The target is a bacterial DUF433 domain-containing protein.

Target sequence: MGATTVKHIKHPYVSFSPKISRGAPVITGTRVRVTDVAIEYDRLGFSPDQIVEAHPHLTLEAVHDALSYYYENRVSLDQKIRKEKDFIKKLSSKSTSFLKKALG

Starting nanobody, numbered sequentially along its chain: QVQLVESGGGVVQPGRSLRLSCAASGFTGGTYHMGWYRQAPGKQRELVASIYLSFDVISYADSVKGRFTISRDNSKNTMYLQMNSLKPEDTAVYYCATDSVGRRKVYVYWGQGTQVTVSS

Modelled complex:
């Protein structure tokens, strides 16, 4: 009876690339950031199923893996979310994106 | 199914206030934006106020800044537009609108509208 060696792939659905979101963690094969998923889950109250419906190229496995990565790295990622919130507030005085979407 | 119902419109004198409500029901998907639009006779529908829900980032049309306040209930079922210091040019049908995830897409839904008339 031999010992079994187990390799751990911590977050197989999370990737980093300098060319995507300035190296921020994203779901593998997409431009969806881990922080996007975290905002939808924690701030908007989306279920993982609703997150998959909002992003039809995602799977539940990828969404749950992104959330796991987020909670493991919550301190640094929450700081990035706060910086993005401040940036979006500055842009909102000039934004018409909802108007353009609503009008077609 | 998905339904948005506006209420609170009416006929008021200039300088008075109205509070519009938008009750939402039947949504099974998540929502990113909510907002109020208006359309006066012979004019294009225009944005009045909106909320981007992920950060509660609010935007107003320049013509209503300082007079109108958009808000929502913590239950997320009702949105409000407090309209103070009303002017004749605010006369319009007011629509609430929202987006929601459904059928693997994001869709925009509109209420039937509520009339606001400001006349002396």
């Amino acid at each position: 009876m031999g010992a079994t060696t187990v390799k751990h792939i911590k977050h197989p659905y999370v990737s980093f690339s300098p060319k995507i979101s300035r190296g921020a963690p994203v779901i593998t094969g997409t431009r969806v950031r881990v922080t996007d998923v975290a905002i939808e889950y924690d701030r908007l109250g989306f279920s993982p199923d609703q997150i998959v419906e909002a992003h039809p190229h995602l799977t539940l496995e990828a969404v749950h893996d992104a959330l796991s990565y987020y909670y493991e790295n919550r301190v640094s990622l929450d700081q990035k979310i706060r910086k993005e919130k401040d940036f979006i507030k500055k842009l909102s005085s000039k934004s018409t994106s909802f108007l353009k979407k609503a009008l077609g | 199914q998905v339904q948005l119902v506006e209420s609170g419109g009416g006929v008021v004198q200039p300088g008075r206030s109205l509070r519009l409500s938008c009750a939402a029901s039947g949504f099974t998907g998540g929502t990113y934006h909510m907002g109020w639009y208006r359309q006066a006779p012979g004019k294009q529908r225009e944005l009045v106020a909106s909320i981007y829900l992920s950060f509660d980032v609010i935007s107003y049309a320049d013509s209503v800044k300082g007079r109108f306040t958009i808000s929502r209930d913590n239950s997320k079922n009702t949105m409000y537009l407090q309209m103070n210091s009303l002017k004749p040019e605010d006369t319009a049908v007011y629509y609430c609108a929202t987006d929601s995830v459904g059928r693997r897409k994001v869709y925009v839904y509109w209420g039937q509208g509520t009339q606001v008339t400001v006349s002396s």

Every structure and every effect on binding described here is computed, and none has been measured.

What happens when the binder's CDR2 takes two swaps, Ser54 to Pro and Phe55 to Tyr? The variant is inferior by the score to the starting design, which remains the reference, the best design so far. In the reference, Ser54 rests against target Leu44, and Phe55 against target Ile39, Ile81 and Lys85. The variant cannot be placed reliably on the target, and this pairing alone cannot tell us which swap is responsible.

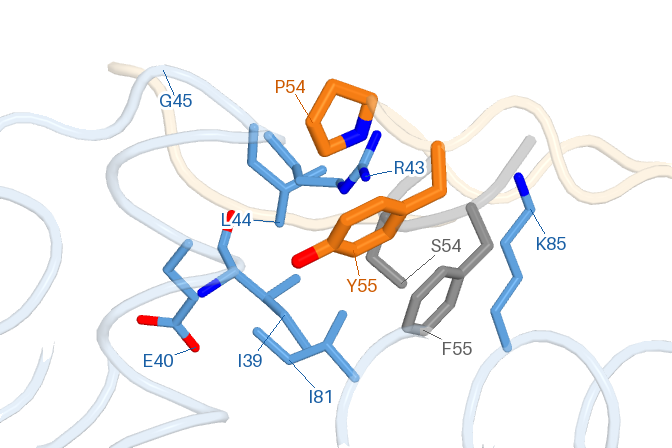
Ser54 to Pro and Phe55 to Tyr are laid onto the reference pose near target Ile39, Leu44, Ile81 and Lys85, with old side chains gray, new ones orange and target residues blue. In every panel, a dashed line is a polar contact in that particular model; the text follows the consensus of the predictions, so the two can differ.

What does Val101 to Tyr do in CDR3? The score is about level, so the reference stays. Valine contacts target Glu53 and Ala54, whereas tyrosine keeps only Ala54, and binder Ser54 loses target Leu44. A larger side chain does not necessarily reach more of the target.

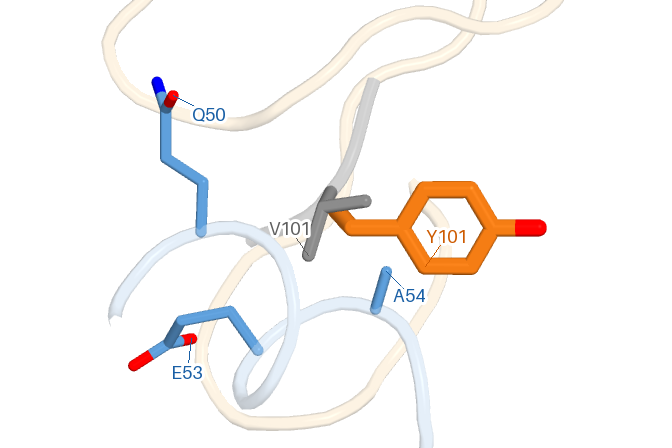
Val101 to Tyr is shown with target Gln50, Glu53 and Ala54.

How does Phe55 to Gln fare? By the model, this variant is less likely to bind. Its position on the target is uncertain, but a flexible, polar amide is plausibly a poor substitute for a ring lying against target Ile39 and Ile81.

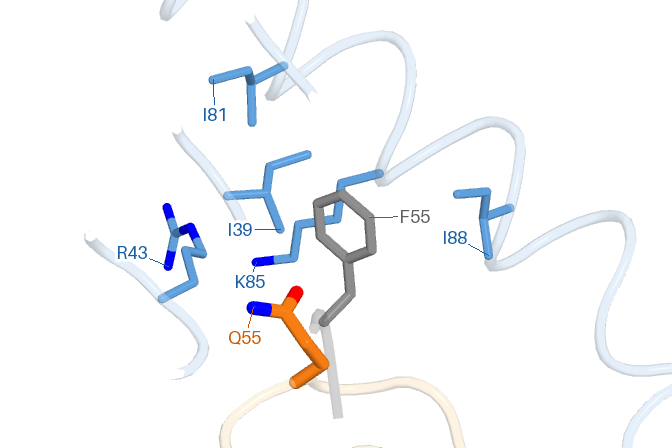
Phe55 to Gln is laid onto the reference pose beside target Ile39, Ile81 and Lys85.

What about Ser50 to Tyr together with Val57 to Met, both in CDR2? The pair is inferior by the score. In the reference, Ser50 meets target Phe98, and Val57 meets target Ile88 and Lys89. Both replacements are larger and may crowd these sites, though there is no dependable structure to check this against.

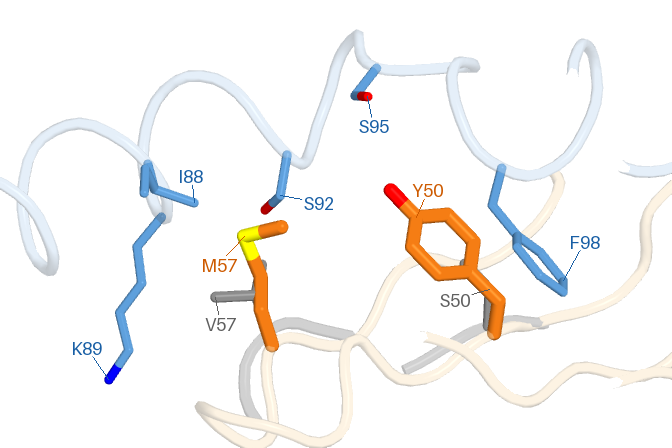
Ser50 to Tyr and Val57 to Met are laid onto the reference pose near target Ile88, Lys89 and Phe98.

What follows from Thr31 to Met in CDR1 with Val101 to Ala in CDR3? Binding becomes less likely, by the model. Thr31 only grazes target Leu44 and Phe46, while Val101 lies against target Glu53 and Ala54. The variant has no clear placement, and either the longer methionine or the shorter alanine could be at fault.

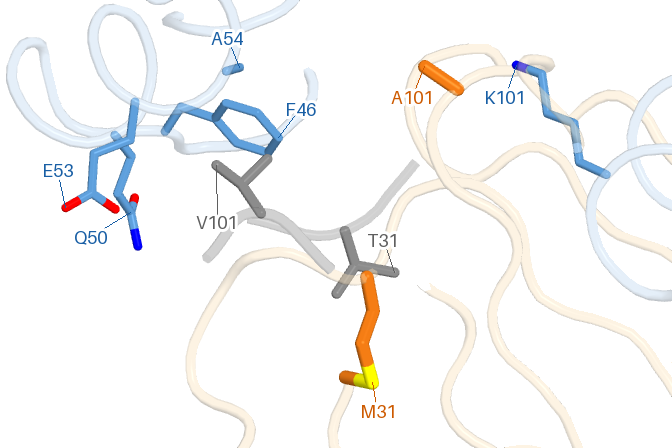
Thr31 to Met and Val101 to Ala are laid onto the reference pose near target Phe46, Glu53 and Ala54.

How does CDR1 respond to Gly30 to Arg? The variant is inferior by the score. Glycine sits just within reach of target Phe46 and Gln50. A long, charged side chain may suit that spot poorly, but the modelled complex is too uncertain to show where it goes.

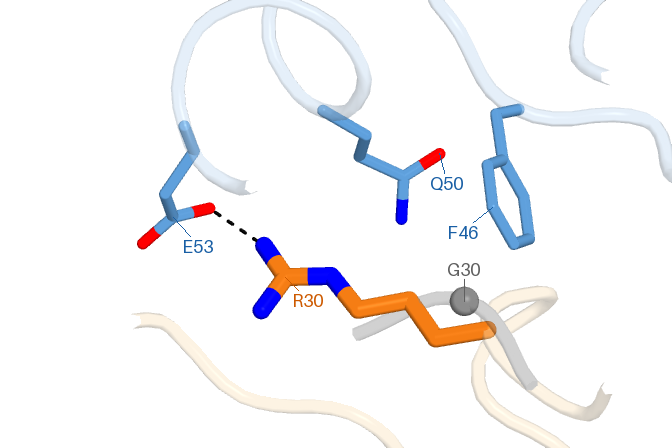
Gly30 to Arg is shown with target Phe46, Gln50 and Glu53.

What does Phe55 to Tyr do alone? It is superior by the score, and this variant becomes the reference. The ring keeps target Ile39, Ile81 and Lys85 and adds Glu84 and Ile88, although binder Ser54 loses target Leu44. Tyrosine also hydrogen bonds to target Arg33 and Glu84, so it appears to suit a hydrophobic patch bordered by charges. This points to Pro54 as the liability in the first variant, perhaps because proline constrains the loop's backbone.

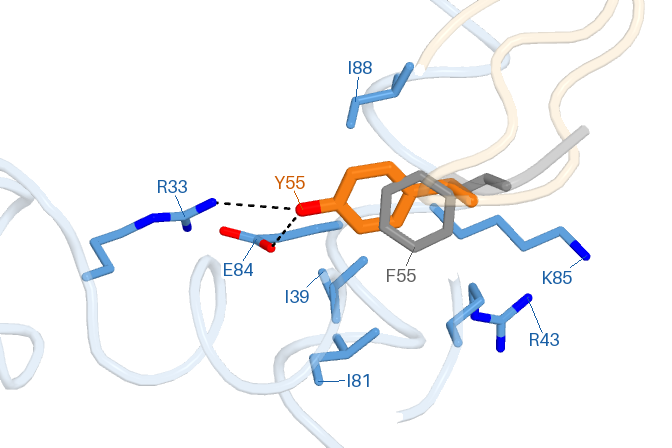
Phe55 to Tyr is shown among target Arg33, Ile39, Ile81, Glu84, Lys85 and Ile88.

Next door in CDR2, what is the effect of Asp56 to Ser? The model makes this variant far less likely to bind. Asp56 has only marginal contact with target Lys85, and the variant has no trustworthy placement, so contacts do not explain the size of the drop. Lost attraction between aspartate and lysine is one possibility.

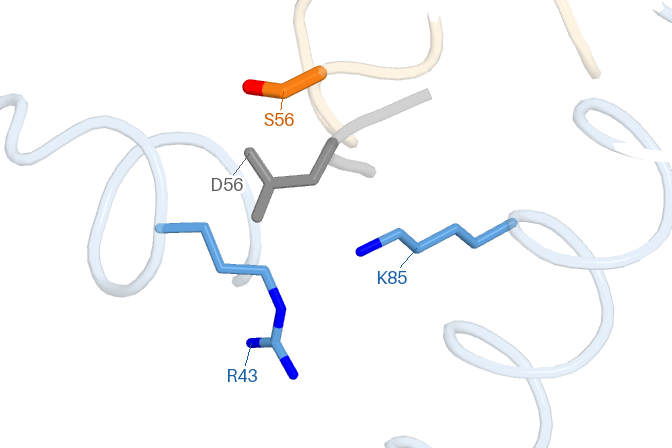
Asp56 to Ser is shown with target Arg43 and Lys85.

How does Tyr55 to Ile compare with the reference? It is far inferior by the score, and its binding geometry is unresolved. Isoleucine is hydrophobic, but it has neither a flat ring nor a hydroxyl for target Arg33 and Glu84, suggesting that greasiness alone is not enough here.

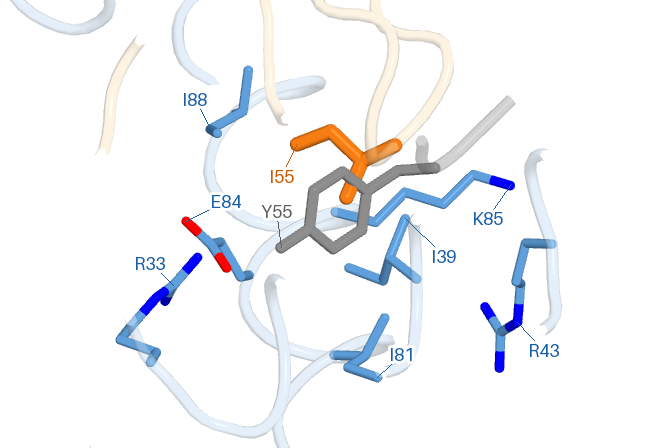
Tyr55 to Ile is shown with target Arg33, Ile39, Ile81 and Glu84.

What comes of His33 to Met in CDR1? The variant is less likely to bind, by the model. Histidine brushes target Phe98 and Leu99, and methionine settles more fully against Phe98. However, neighboring binder Tyr32 loses target Leu44, which may outweigh the local gain.

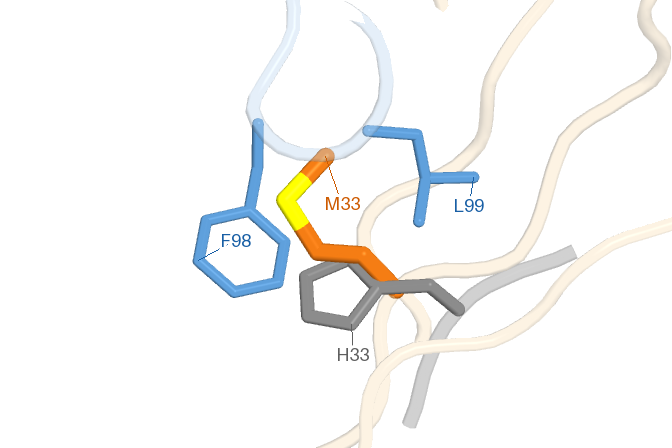
His33 to Met is shown with target Phe98 and Leu99.

What if Gly30 to Ile in CDR1 is combined with Arg104 to Gly in CDR3? The result is superior by the score, and both swaps enter the reference. Ile30 lies against target Glu40, Phe46 and Ala54, where glycine offered almost nothing. Position 104 trades arginine's contact with target Pro56 for a main-chain hydrogen bond to target Ala54, and binder Arg103 forms a similar bond to target Glu53. Meanwhile, binder Tyr32 and Val101 give up target Phe46 and Ala54, respectively. Hydrophobic filling and backbone pairing could both help, and neither swap can be credited alone.

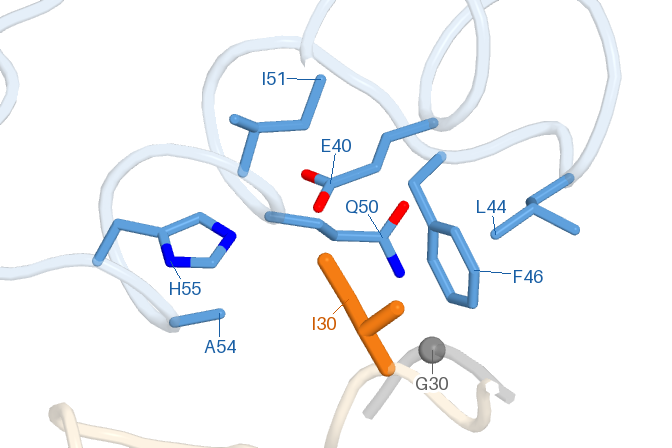
Gly30 to Ile is shown among target Glu40, Phe46, Ile51 and Ala54.

Where does Gly102 to Leu, in CDR3, leave the design? It is more likely to bind, by the model, and becomes the new reference. Glycine only skims target Glu53 and Ala54, while leucine rests against Glu53, and binder Arg103 gains a salt bridge to that same glutamate. These additions seem to outweigh a lost hydrogen bond from binder Tyr37 to the backbone of target Lys100.

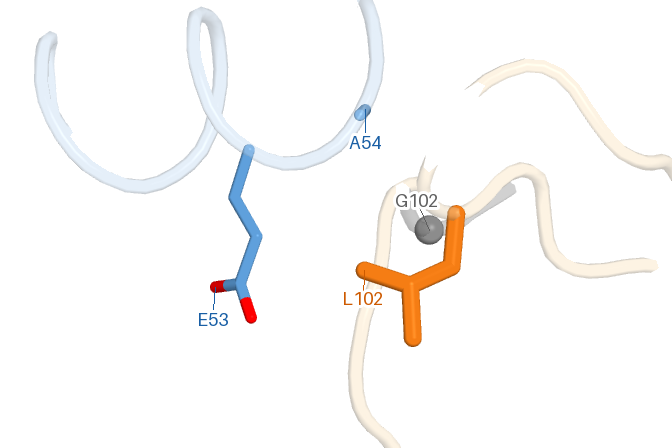
Gly102 to Leu is shown with target Glu53 and Ala54.

What do Tyr32 to Thr in CDR1 and Ser59 to Asp in CDR2 do together? The score is essentially unchanged, and the reference is kept. Tyr32 hydrogen bonds to target Glu40 and His55 and leans on Leu44, whereas threonine makes no lasting contact. Position 59 stays peripheral, its light contact spreading from target Ser92 to include Ser95, Thr96 and Ser97. Binder Tyr37 gains hydrogen bonds to the backbone of target Leu99 and Lys100, which may offset the loss.

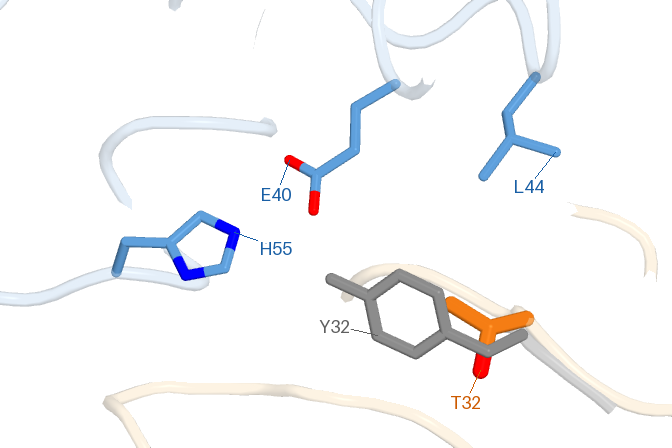
Tyr32 to Thr is shown with target Glu40, Leu44 and His55.

How does Thr31 to Ile turn out? This variant is far inferior by the score. Both side chains only graze target Leu44 and Phe46, and binder framework residue Leu47 loses target Thr96. Such modest contact changes do not account for so large an effect.

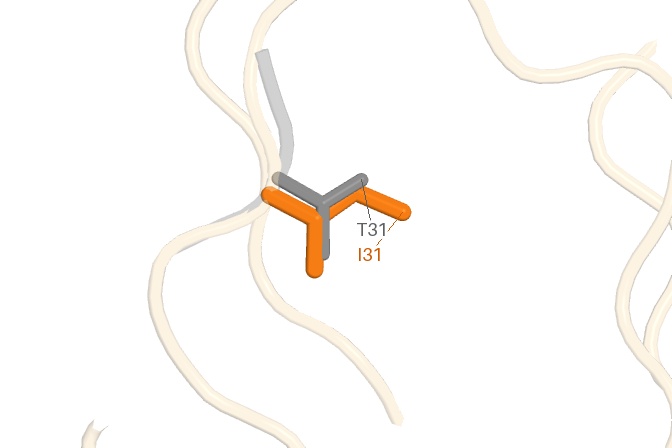
Thr31 to Ile is shown with no target residue close enough to be drawn.

And what of Tyr32 to Ile? By the model, binding is far less likely. Isoleucine loses the tyrosine's hold on target Glu40, Leu44 and His55. Binder His33 also loses target Phe98, and binder Tyr55 loses a backbone hydrogen bond with target Lys85. Threonine gave up the same local contacts without a net penalty when paired with Asp59, so the difference may lie in what happens elsewhere in the interface.

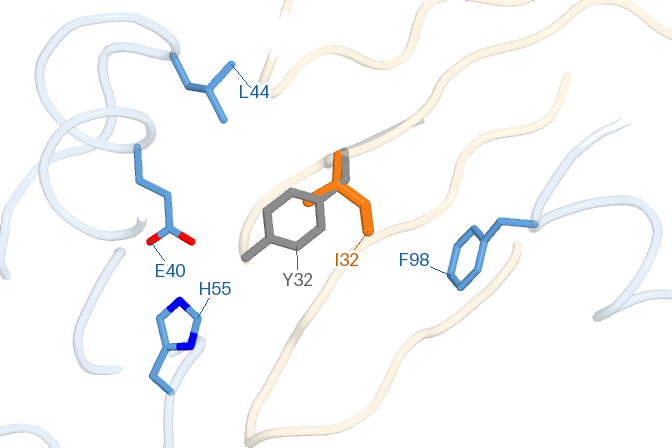
Tyr32 to Ile is shown with target Glu40, Leu44, His55 and Phe98.

What happens when Tyr55 to Phe restores the starting residue? The variant is inferior by the score. Phenylalanine still contacts target Ile39, Ile81, Glu84, Lys85 and Ile88, but the hydrogen bonds to target Arg33 and Glu84 disappear, as does the backbone bond with Lys85. Because the two side chains differ only by a hydroxyl, this is good evidence that the model favors that group.

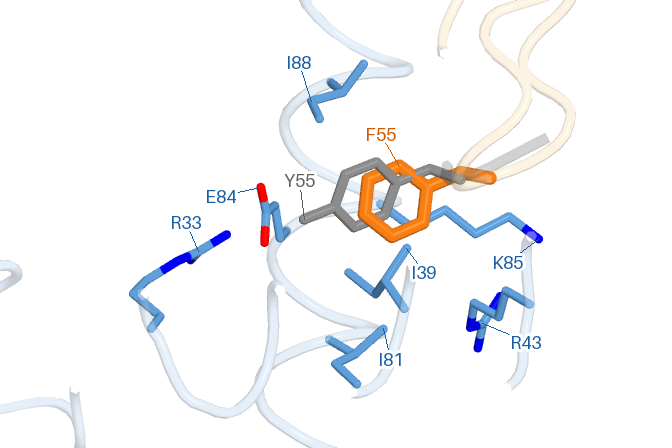
Tyr55 to Phe is shown among target Arg33, Ile39, Ile81, Glu84, Lys85 and Ile88.

How do His33 to Ser and Tyr55 to Val fare as a pair? They leave the design far less likely to bind, by the model. Serine has only faint contact with target Phe98, on which histidine rested. Valine keeps target Lys85 and Ile88 but loses Ile39, Ile81, Glu84 and the tyrosine's hydrogen bonds. Binder Tyr32 also loses its bond to target His55. Earlier variants make position 55 a likely contributor, though its share is not isolated.

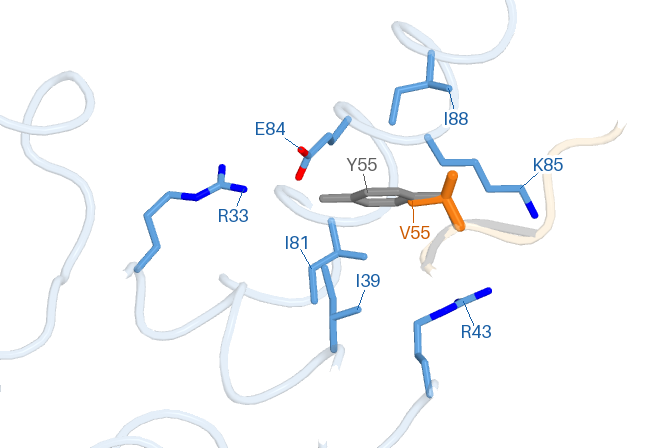
Tyr55 to Val is shown with target Arg33, Glu84, Lys85 and Ile88.

In CDR3, what is the effect of Leu102 to Lys with Gly104 to Asn? The combination is inferior by the score. Lysine might be expected to pair with target Glu53, yet it loses leucine's contact there and merely brushes target Ala54. Asn104 retains the main-chain bond to Ala54 and adds contact with target Pro56, while binder Leu47 loses target Thr96. The contacts cast more suspicion on Lys102, without settling the matter.

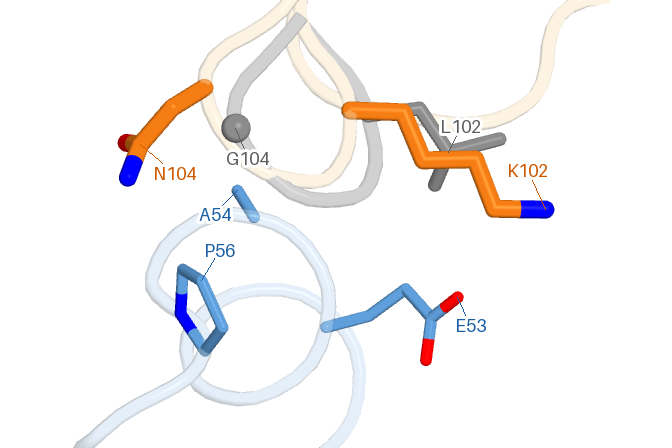
Leu102 to Lys and Gly104 to Asn are shown with target Glu53, Ala54 and Pro56.

What does Gly104 to Tyr bring? The variant is far inferior by the score. Tyrosine lies against target His55, Pro56 and His57 and hydrogen bonds to His57, and binder Lys76 gains a bond to the backbone of target Arg43. But the main-chain bonds from binder positions 104 and 103 to target Ala54 and Glu53, respectively, are lost. Binder Ile30 also loses target Ile51, and binder Tyr32 its bond to target His55. The ring seems to make its own contacts at the expense of more valuable ones.

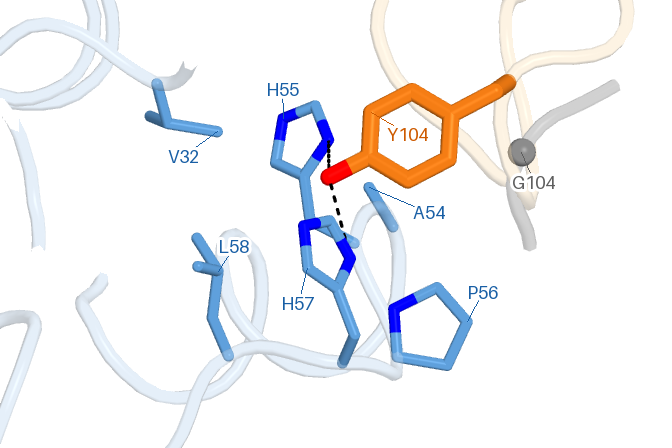
Gly104 to Tyr is shown with target Ala54, His55, Pro56 and His57.

The best design overall carries Gly30 to Ile, Phe55 to Tyr, Gly102 to Leu and Arg104 to Gly. It is far superior to the start by the score, and its interface is predicted with confidence.

Final sequence: QVQLVESGGGVVQPGRSLRLSCAASGFTGITYHMGWYRQAPGKQRELVASIYLSYDVISYADSVKGRFTISRDNSKNTMYLQMNSLKPEDTAVYYCATDSVLRGKVYVYWGQGTQVTVSS

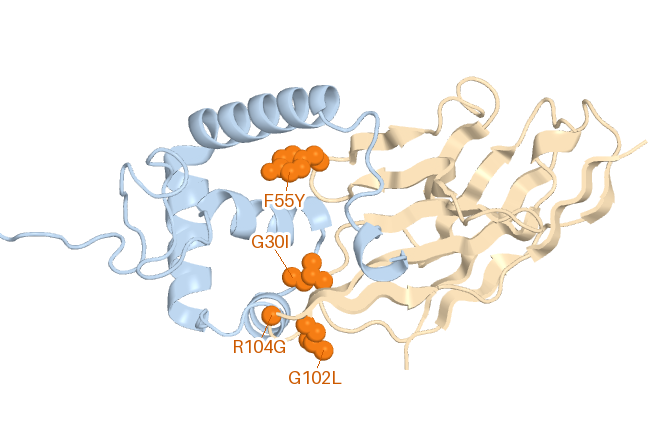
The whole final complex shows the target in pale blue and the binder in pale orange, with side chains that differ from the start as orange spheres.

What, then, does this target want from a binder? The predictions most clearly favor tyrosine at binder position 55, with its ring against target Ile39, Ile81 and Ile88 and its hydroxyl toward target Arg33 and Glu84. They also favor leucine at 102, beside an Arg103 that pairs with target Glu53. Isoleucine at 30, against target Phe46 and Ile51, is favored jointly with glycine at 104, where CDR3 bonds to the target's backbone.

The model also supports keeping binder Tyr32, which bonds to target Glu40 and His55, and His33, which rests on target Phe98, although one paired swap at 32 is tolerated. Binder Thr31 and Asp56 are worth keeping too, despite their sparse contacts. It disfavors nonaromatic residues at 55, arginine at 30, a bulky ring at 104 and probably proline at 54. Throughout, a new contact is best judged alongside whatever the rest of the predicted interface gives up for it.